How does a small helical protein hold on to a surface that mixes charged and greasy side chains? Our target, a metal-dependent transcriptional regulator from Alicyclobacillus, presents arginines among tyrosines and methionines. A binder has to cover the nonpolar patches without stranding charges that water would otherwise solvate.

The target sequence: MPFSPTQEDYLEAIWDLTMRHGYVRVKDVATTLEINSSAVSKMIEKLHKDGIVERRRYMGFRMTPDGYQRGQKLHERRTVIKAFLERMELDSSDTVHQTVEGVEHYVSDEVLNNMRHFLDFIQLHPQWWEQYRNWRKFDNVQNEDVQNDESFNP

The starting minibinder, 66 residues long: MKLTKEEIIKRLEKQLETVFELQELFSEERFEKLEGEEREIYKEAFKALYLASINYEILIQQVKKS

Backbone model:
């Protein structure tokens, strides 16, 4: 059964916390997603009924094997999208983060595969990548110089 | 000598039981009291045991399906 965008946000937070600690607590999910613990508890109960998480006697709750595999898949998708956007050399890491969160639920498998393929290509062809980067840098400087060049004196 | 499917599952389940027993030695209270490198070692150990448990569980599922 596919997850909603909201459920994907929960699963991604749970996966990140699992990779950090090996366990997950309601309060940590609430902090990560910036929502109240009551809403988190309700979603955790649903994920428990769906076999995605289960309660431990100690150390919060854990992802089940199904939850882990589905979370890993979502994490891998996010990683590809982030890496692709980082190659755009955006003005700030906040822009990359916000863009990933804005689009990650809507990137099709086809688009993701093409992103991955592009990343593989530039990894194998660093000279091509540097030529593209230099071209992009020149184009940006050219546009900025034209806009600000009214004061230029020869 | 080759192991039967059932014998493989039993051996994997025994290892999984051991991993779960080791995880029960860990507590949030002790983790919160640790600092620096000791805290990192404690955290990494628990996390490694969690990952081991997941891997055994997935392998058991795969063997049962085969």
């Amino acid at each position: 059964m596919p997850f909603s965008p909201t459920q994907e946000d929960y699963l991604e937070a749970i996966w990140d916390l699992t990779m950090r600690h090996g366990y997950v607590r309601v309060k940590d999910v609430a902090t990560t997603l910036e929502i109240n613990s009551s809403a988190v508890s309700k979603m955790i109960e649903k994920l428990h009924k769906d076999g995605i998480v289960e309660r431990r006697r100690y150390m919060g709750f854990r992802m089940t094997p199904d939850g882990y595999q589905r979370g890993q898949k979502l994490h891998e998708r996010r990683t590809v999208i982030k890496a692709f956007l980082e190659r755009m050399e955006l003005d700030s890491s906040d822009t990359v983060h916000q863009t990933v969160e804005g689009v990650e639920h809507y990137v099709s498998d086809e688009v993701l595969n093409n992103m991955r393929h592009f990343l593989d290509f530039i990894q194998l062809h660093p000279q091509w990548w540097e030529q593209y980067r230099n071209w992009r840098k020149f184009d940006n400087v050219q546009n900025e110089d034209v806009q600000n060049d009214e004061s230029f004196n020869p | 000598m080759k192991l039967t499917k059932e014998e493989i599952i039993k051996r994997l389940e025994k290892q999984l039981e051991t991993v779960f027993e080791l995880q029960e030695l860990f507590s949030e209270e002790r983790f919160e009291k640790l600092e620096g490198e000791e805290r990192e070692i404690y955290k990494e150990a628990f996390k490694a045991l969690y990952l081991a448990s997941i891997n055994y569980e997935i392998l058991i599922q795969q063997v049962k399906k085969s």

All structures and binding effects here are computed estimates that only experiments could confirm. Each mutant is built from, and compared with, the best binder so far, which we call the parent sequence.

## Mutant 1

Would F20L/Q23L/E28K be a predicted gain or loss for binding? A large loss, with no reliable pose.

In the parent sequence, F20 and Q23 on helix 1 only graze the target's R62 and R56. E28, on helix 2, forms a salt bridge with target R25. Lysine would turn that attraction into repulsion, a plausible cause, though three mutations arrive together.

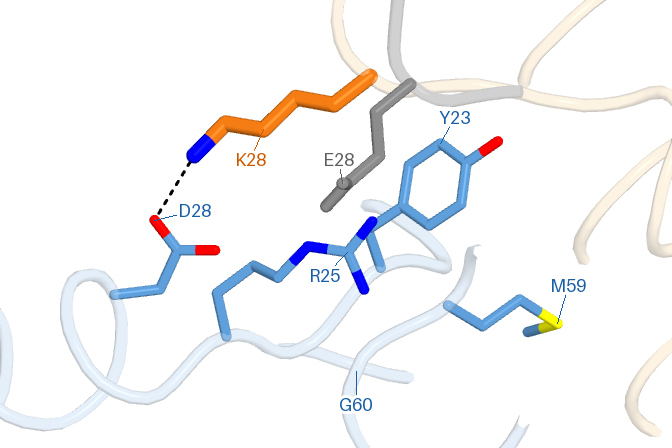
E28K near target R25 and M59, with the old side chain gray, the new one orange and target residues blue. The close-ups each come from a single predicted structure, whose polar contacts are dashed; the text counts only contacts that most of the models share.

## Mutant 2

Does E28D/Y50W lose predicted affinity? Yes, a great deal, and its placement becomes uncertain.

Y50, on helix 3, lies against the target's T18, G22, R62 and Y68 and hydrogen-bonds to the backbone of target M63. Tryptophan is bulkier and lacks the hydroxyl, so it may not fit, while aspartate shortens the reach of position 28.

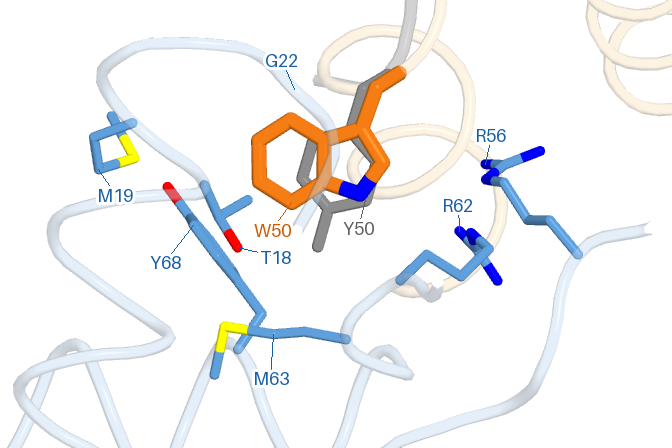
Y50W among target T18, G22, R62, M63 and Y68.

## Mutant 3

Is Q23E/A52I modelled as a stronger binder than the parent sequence, or a weaker one? A stronger one, and both mutations carry forward.

Where glutamine brushed target R56, glutamate forms a salt bridge. Binder E28 also trades its bridge to target R25 for hydrogen bonds to the backbone of target Y58 and G60. Position 52, on helix 3, makes no lasting contact before or after, so the new charge pair is the likelier contributor.

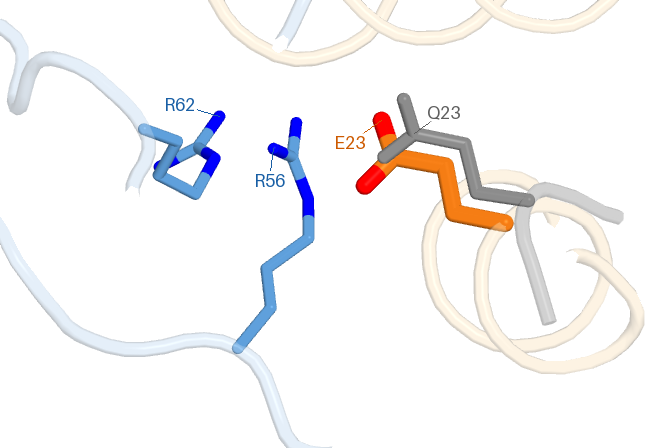
Q23E beside target R56 and R62.

## Mutant 4

Should we expect E23W/E24W/Y50I to enhance affinity, reduce it or be neutral? To reduce it sharply; no convincing complex emerges.

Tryptophan at 23 cannot keep the bridge to target R56, and another replaces E24, a helix 1 residue at the fringe of target Y58. Isoleucine at 50 supplies neither ring nor hydrogen bond. Extra hydrophobic surface seems a poor substitute for matched partners.

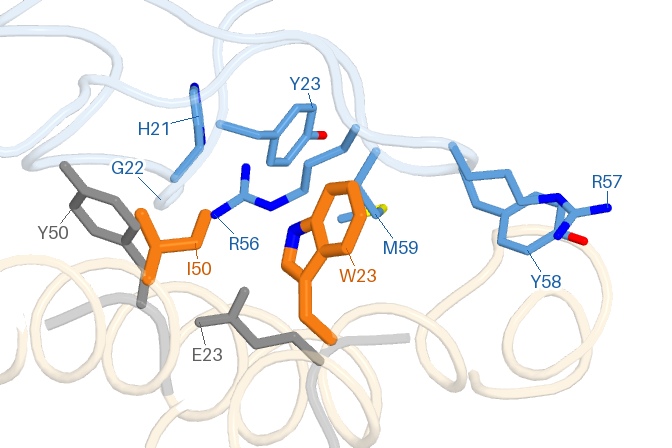
Y50I and E23W laid onto the earlier design's pose, near target G22, Y23 and R56.

## Mutant 5

Is binding predicted to be better or worse after E28D/Q61E? Worse.

Aspartate at 28 keeps the backbone hydrogen bond with target Y58 and bridges to target R25, but loses the bond to target G60. Position 61, on helix 3, rests on target P65 either way. Glutamate's extra methylene may be what reaches G60; adding a salt bridge does not guarantee a gain.

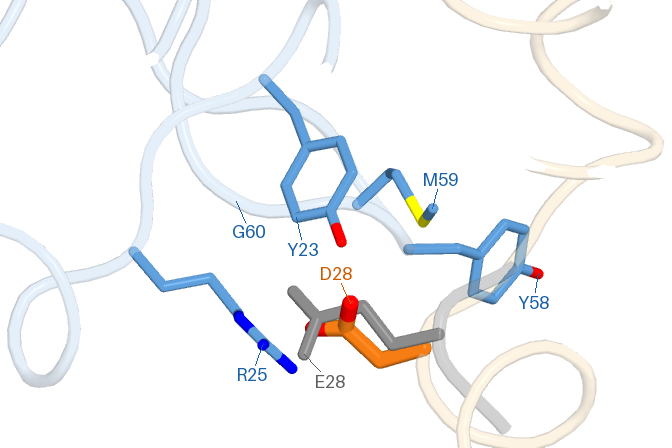
E28D near target R25, Y58, M59 and G60.

## Mutant 6

Would F31L/A48Q come out as a computed gain or loss? A gain, so both mutations join the parent sequence.

On helix 2, F31 hardly reaches target Y23, whereas leucine settles against target M59, perhaps a better nonpolar fit. Target R25 switches its salt bridge from binder E32 to binder E28. Position 48, on helix 3, stays clear of the target, so contacts cannot tell us what it adds.

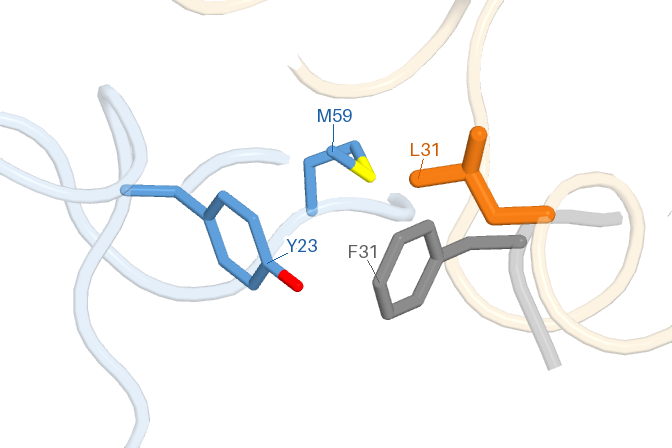
F31L beside target Y23 and M59.

## Mutant 7

Does F26N/F46I/E57I give up affinity in the prediction? Yes, heavily, leaving no dependable pose.

In the parent sequence, loop residue F26 leans on target M59. On helix 3, F46 covers the target's G22, Y23, R56 and M59, and E57 pairs with target R62. Two broad rings and a salt bridge disappear at once, and we cannot say which matters most.

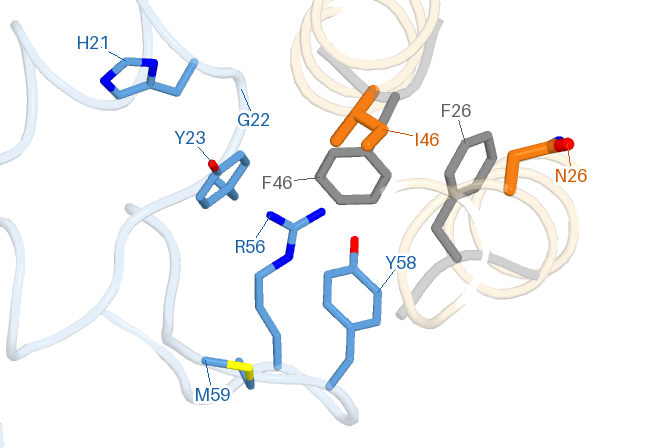
F46I and F26N near target G22, Y23, R56 and M59.

## Mutant 8

Which better describes E23Q/E57N, a stronger predicted binder or a weaker one? A much weaker one, which cannot be placed with confidence.

Both acids become neutral amides, giving up bridges to target R56 and R62. Binder E57 sits near the like-charged target E54, but any relief from that repulsion appears too small to compensate. Amides can hydrogen-bond to arginine, yet they cannot balance its charge.

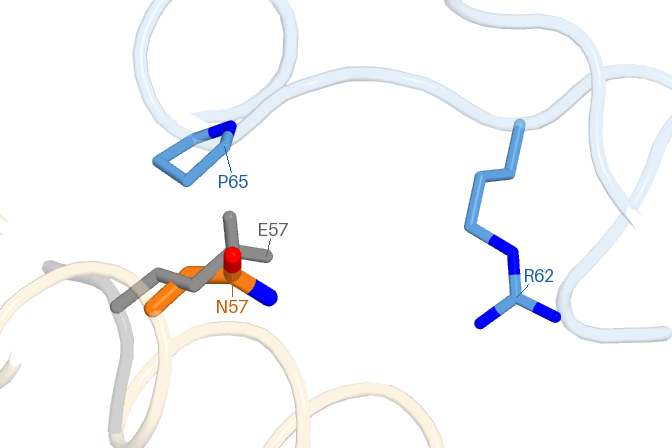
E57N beside target R62 and P65.

## Mutant 9

Is S53Y/Q61Y computed to be affinity-enhancing, affinity-reducing or neutral? Strongly affinity-reducing.

The small S53 on helix 3 hydrogen-bonds to target R62. Tyrosine instead bonds to target E54 and lies against target R62 and P65, while Y61 leaves P65. Elsewhere, binder E23 gains a bridge to R62, but binder F26 and L31 lose target M59, and binder I54 loses target T64. The added bulk may push the binder out of register.

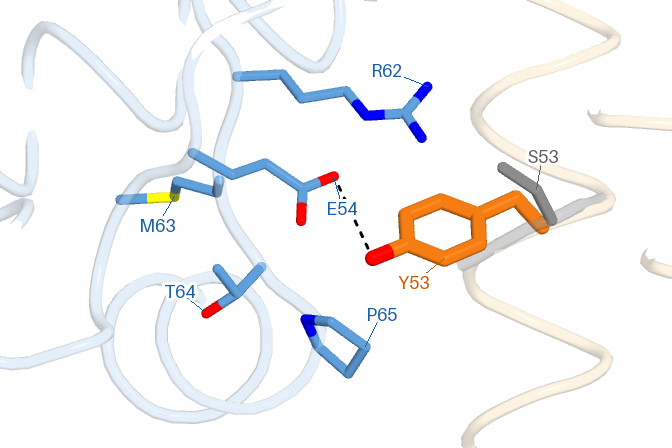
S53Y near target E54, R62 and P65.

## Mutant 10

Would we expect better or worse binding after E23N/Y50E? Far worse, with no trustworthy arrangement of the complex.

Asparagine removes the charge facing target R56. Glutamate at 50 might look like a partner for target R62, but it replaces a ring packed against several residues, and burying a carboxylate there probably costs too much lost hydration.

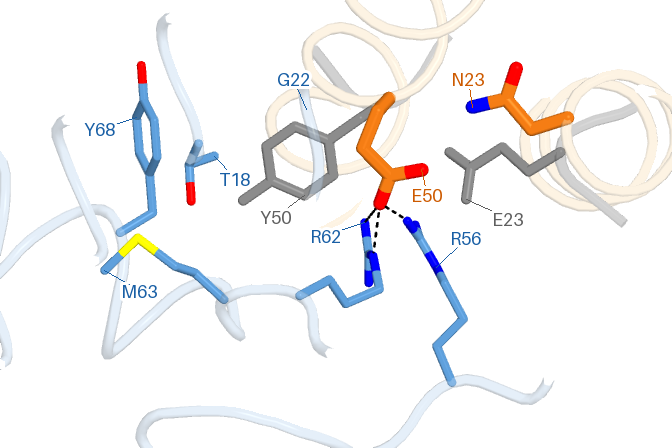
Y50E and E23N near target T18, R56, R62 and Y68.

## Mutant 11

Is I8K/K43Q/L51F a gain or a loss for modelled binding? A gain, and all three mutations are kept.

On helix 3, L51 only skims the target's M19 and Y68, while the larger phenylalanine packs against both. K43, previously grazing target H21, becomes a glutamine that hydrogen-bonds to target Y23. Position 8, on helix 1, remains outside the interface. Meanwhile binder L31 moves from target M59 to Y23, binder E32 regains target R25, and binder Y50 lets go of target Y68. Both the new packing and the new bond plausibly help.

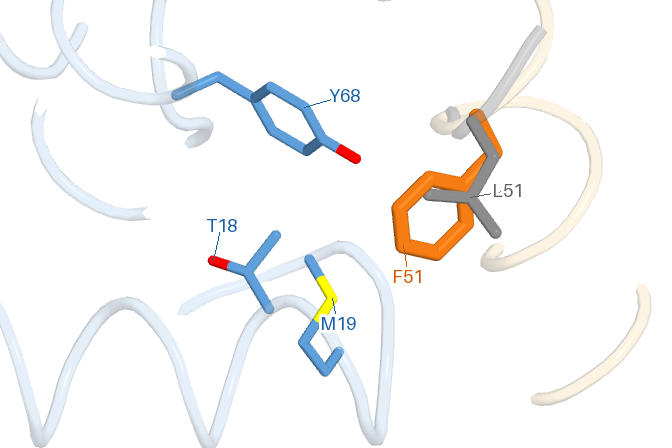
L51F beside target T18, M19 and Y68.

## Mutant 12

Is L31I/E32L predicted to lose affinity? Yes, it is.

On helix 2, E32 bridges to the target's R25 and K27, whereas leucine scarcely meets R25. Isoleucine at 31 contacts target M59 instead of Y23. Binder E28 also loses target M59 and G60, and binder Q43 its bond to target Y23. Leaving two positive charges without their shared partner is a likely cost.

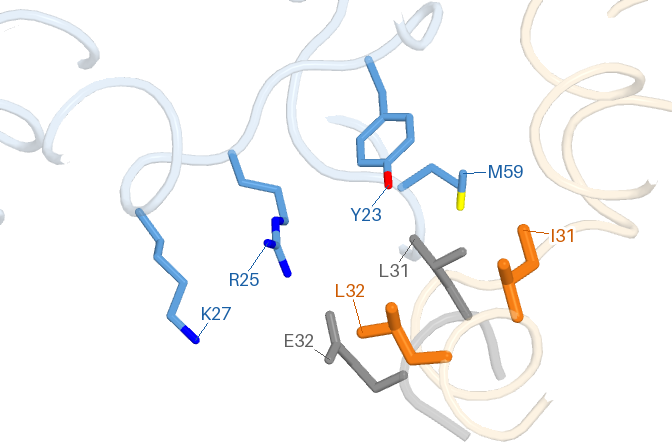
L31I and E32L near target Y23, R25, K27 and M59.

## Mutant 13

Does E28Q/K47Q come out stronger or weaker than the parent sequence in the prediction? Much weaker.

Q47, on helix 3, keeps lysine's packing against target R20 and H21 and adds a bond to the backbone of target M19. Q28, however, retains only a glancing contact with target Y58, losing glutamate's hydrogen bonds and its packing against target R25 and M59. Since the two side chains have similar shapes, the charge may be what holds this region in place.

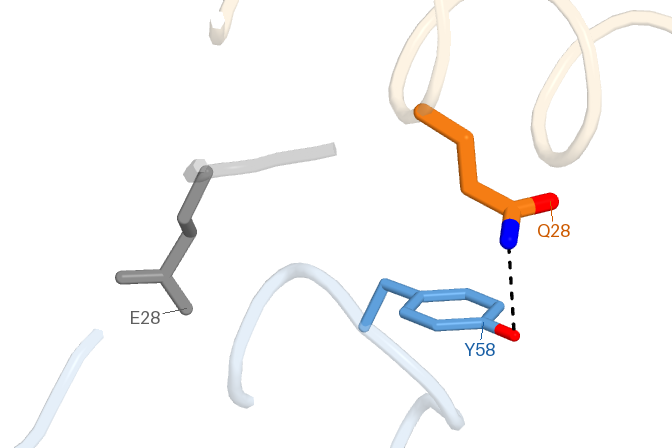
E28Q near target Y58, with the old binder laid onto the new pose.

## Mutant 14

How would we classify the expected effect of S27I/Y50F on affinity: enhancing, reducing or neutral? Reducing, by a wide margin.

Phenylalanine preserves the ring packing at 50, and even reaches target Y68, but loses the bond to the backbone of target M63. In the loop, I27 abandons serine's contact with target Y58, and neighbouring E28 swaps its bonds to target Y58 and G60 for one to M59. The missing hydroxyl, the disturbed loop or both could be responsible.

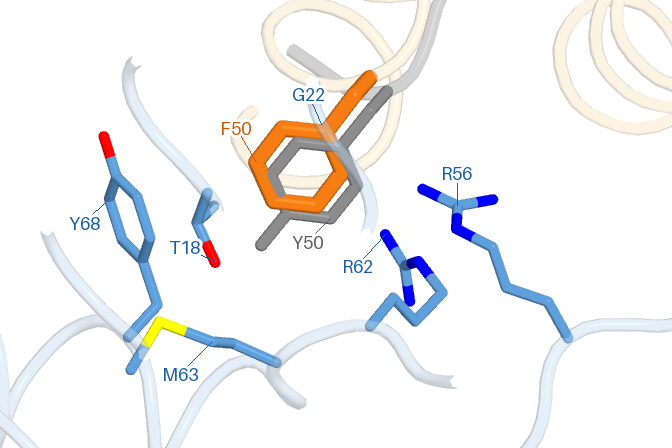
Y50F among target T18, G22, R62, M63 and Y68.

## Mutant 15

Would the modelled binder do better or worse after L31Y/E32D/I54L? Worse.

Tyrosine at 31 makes only light contacts where leucine sat against target Y23. The shorter D32 keeps target R25 but misses K27. On helix 3, L54 holds target P65 and Y68 but loses T64, and binder I58 slips off Y68. Similar chemistry in a different shape seems to loosen several contacts.

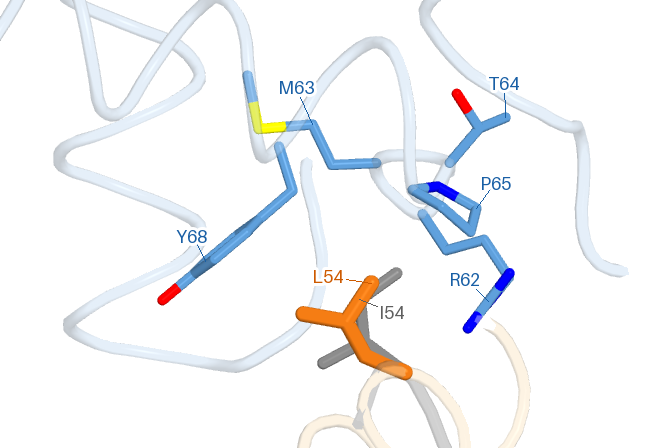
I54L beside target T64, P65 and Y68.

## Mutant 16

Would E28V/Y50S mean a gain or a loss in predicted binding? A large loss.

Valine at 28 packs against target Y23, R25 and M59 and keeps the backbone bond with Y58, but not the bond to G60. Serine at 50 touches only target G22, and binder S53 loses its bond to target R62. A hydroxyl without the ring presumably falls short of target M63 and leaves a gap.

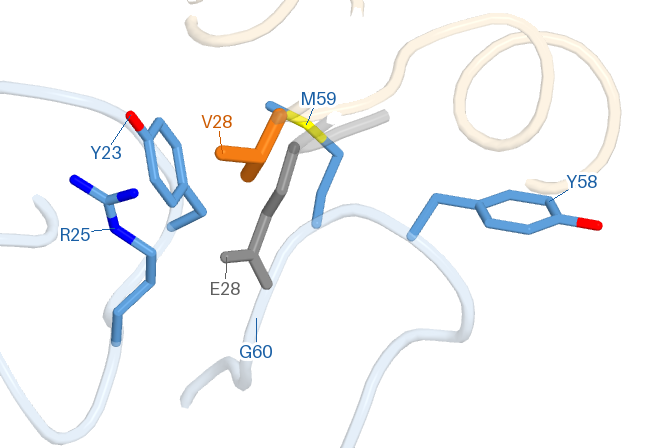
E28V near target Y23, R25, M59 and G60.

## Mutant 17

Does F20S/Y50I lose computed affinity? Yes, severely, and no credible pose remains.

In the parent sequence, both F20 and Y50 lie against target R62, whose flat guanidinium group suits aromatic neighbours. Serine and isoleucine remove both rings, along with the bond to target M63, probably stripping the arginine of much of its cover.

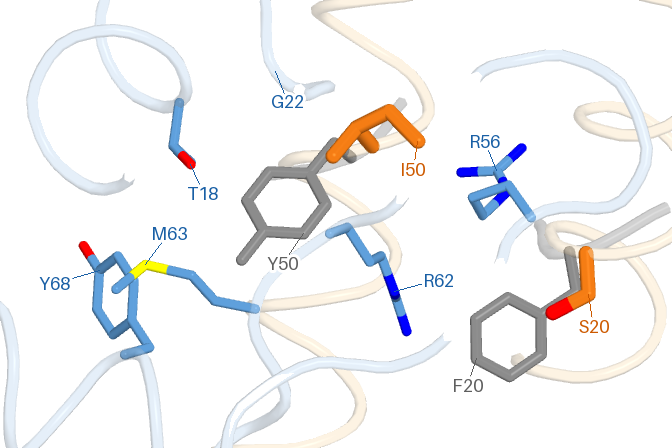
Y50I and F20S near target T18, G22, R62 and M63.

## What does this target want?

The best design is mutant 11, carrying I8K/Q23E/F31L/K43Q/A48Q/L51F/A52I. It is predicted to bind far better than the starting design, with a confidently modelled interface.

Its sequence: MKLTKEEKIKRLEKQLETVFELEELFSEERLEKLEGEEREIYQEAFKQLYFISINYEILIQQVKKS

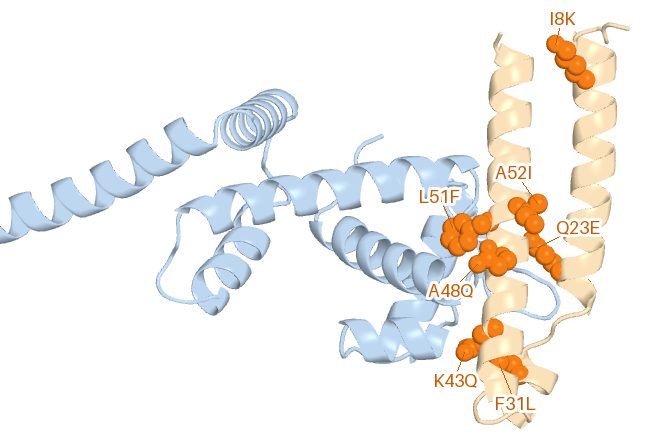
The final complex, with the target pale blue, the binder pale orange and side chains that differ from the start as orange spheres.

No mutation was tried alone, so these preferences are inferences. The predictions favor a central tyrosine at binder position 50, offering both a ring and a hydrogen bond to the backbone of target M63. Around it they favor nonpolar side chains that fit: F46 over target G22, Y23, R56 and M59, F51 against target M19 and Y68, L31 against target Y23, and I54 against target T64, P65 and Y68.

They also favor glutamates at binder positions 23, 32 and 57, facing target R56, the R25 and K27 pair, and R62 respectively, plus E28 reaching the backbone of target G60. Binder Q43 and the small S53 add hydrogen bonds to target Y23 and R62.

What should we avoid? Predicted binding falls in every mutant that replaces Y50, shortens or removes the charge of one of these glutamates, or puts bulk at position 53.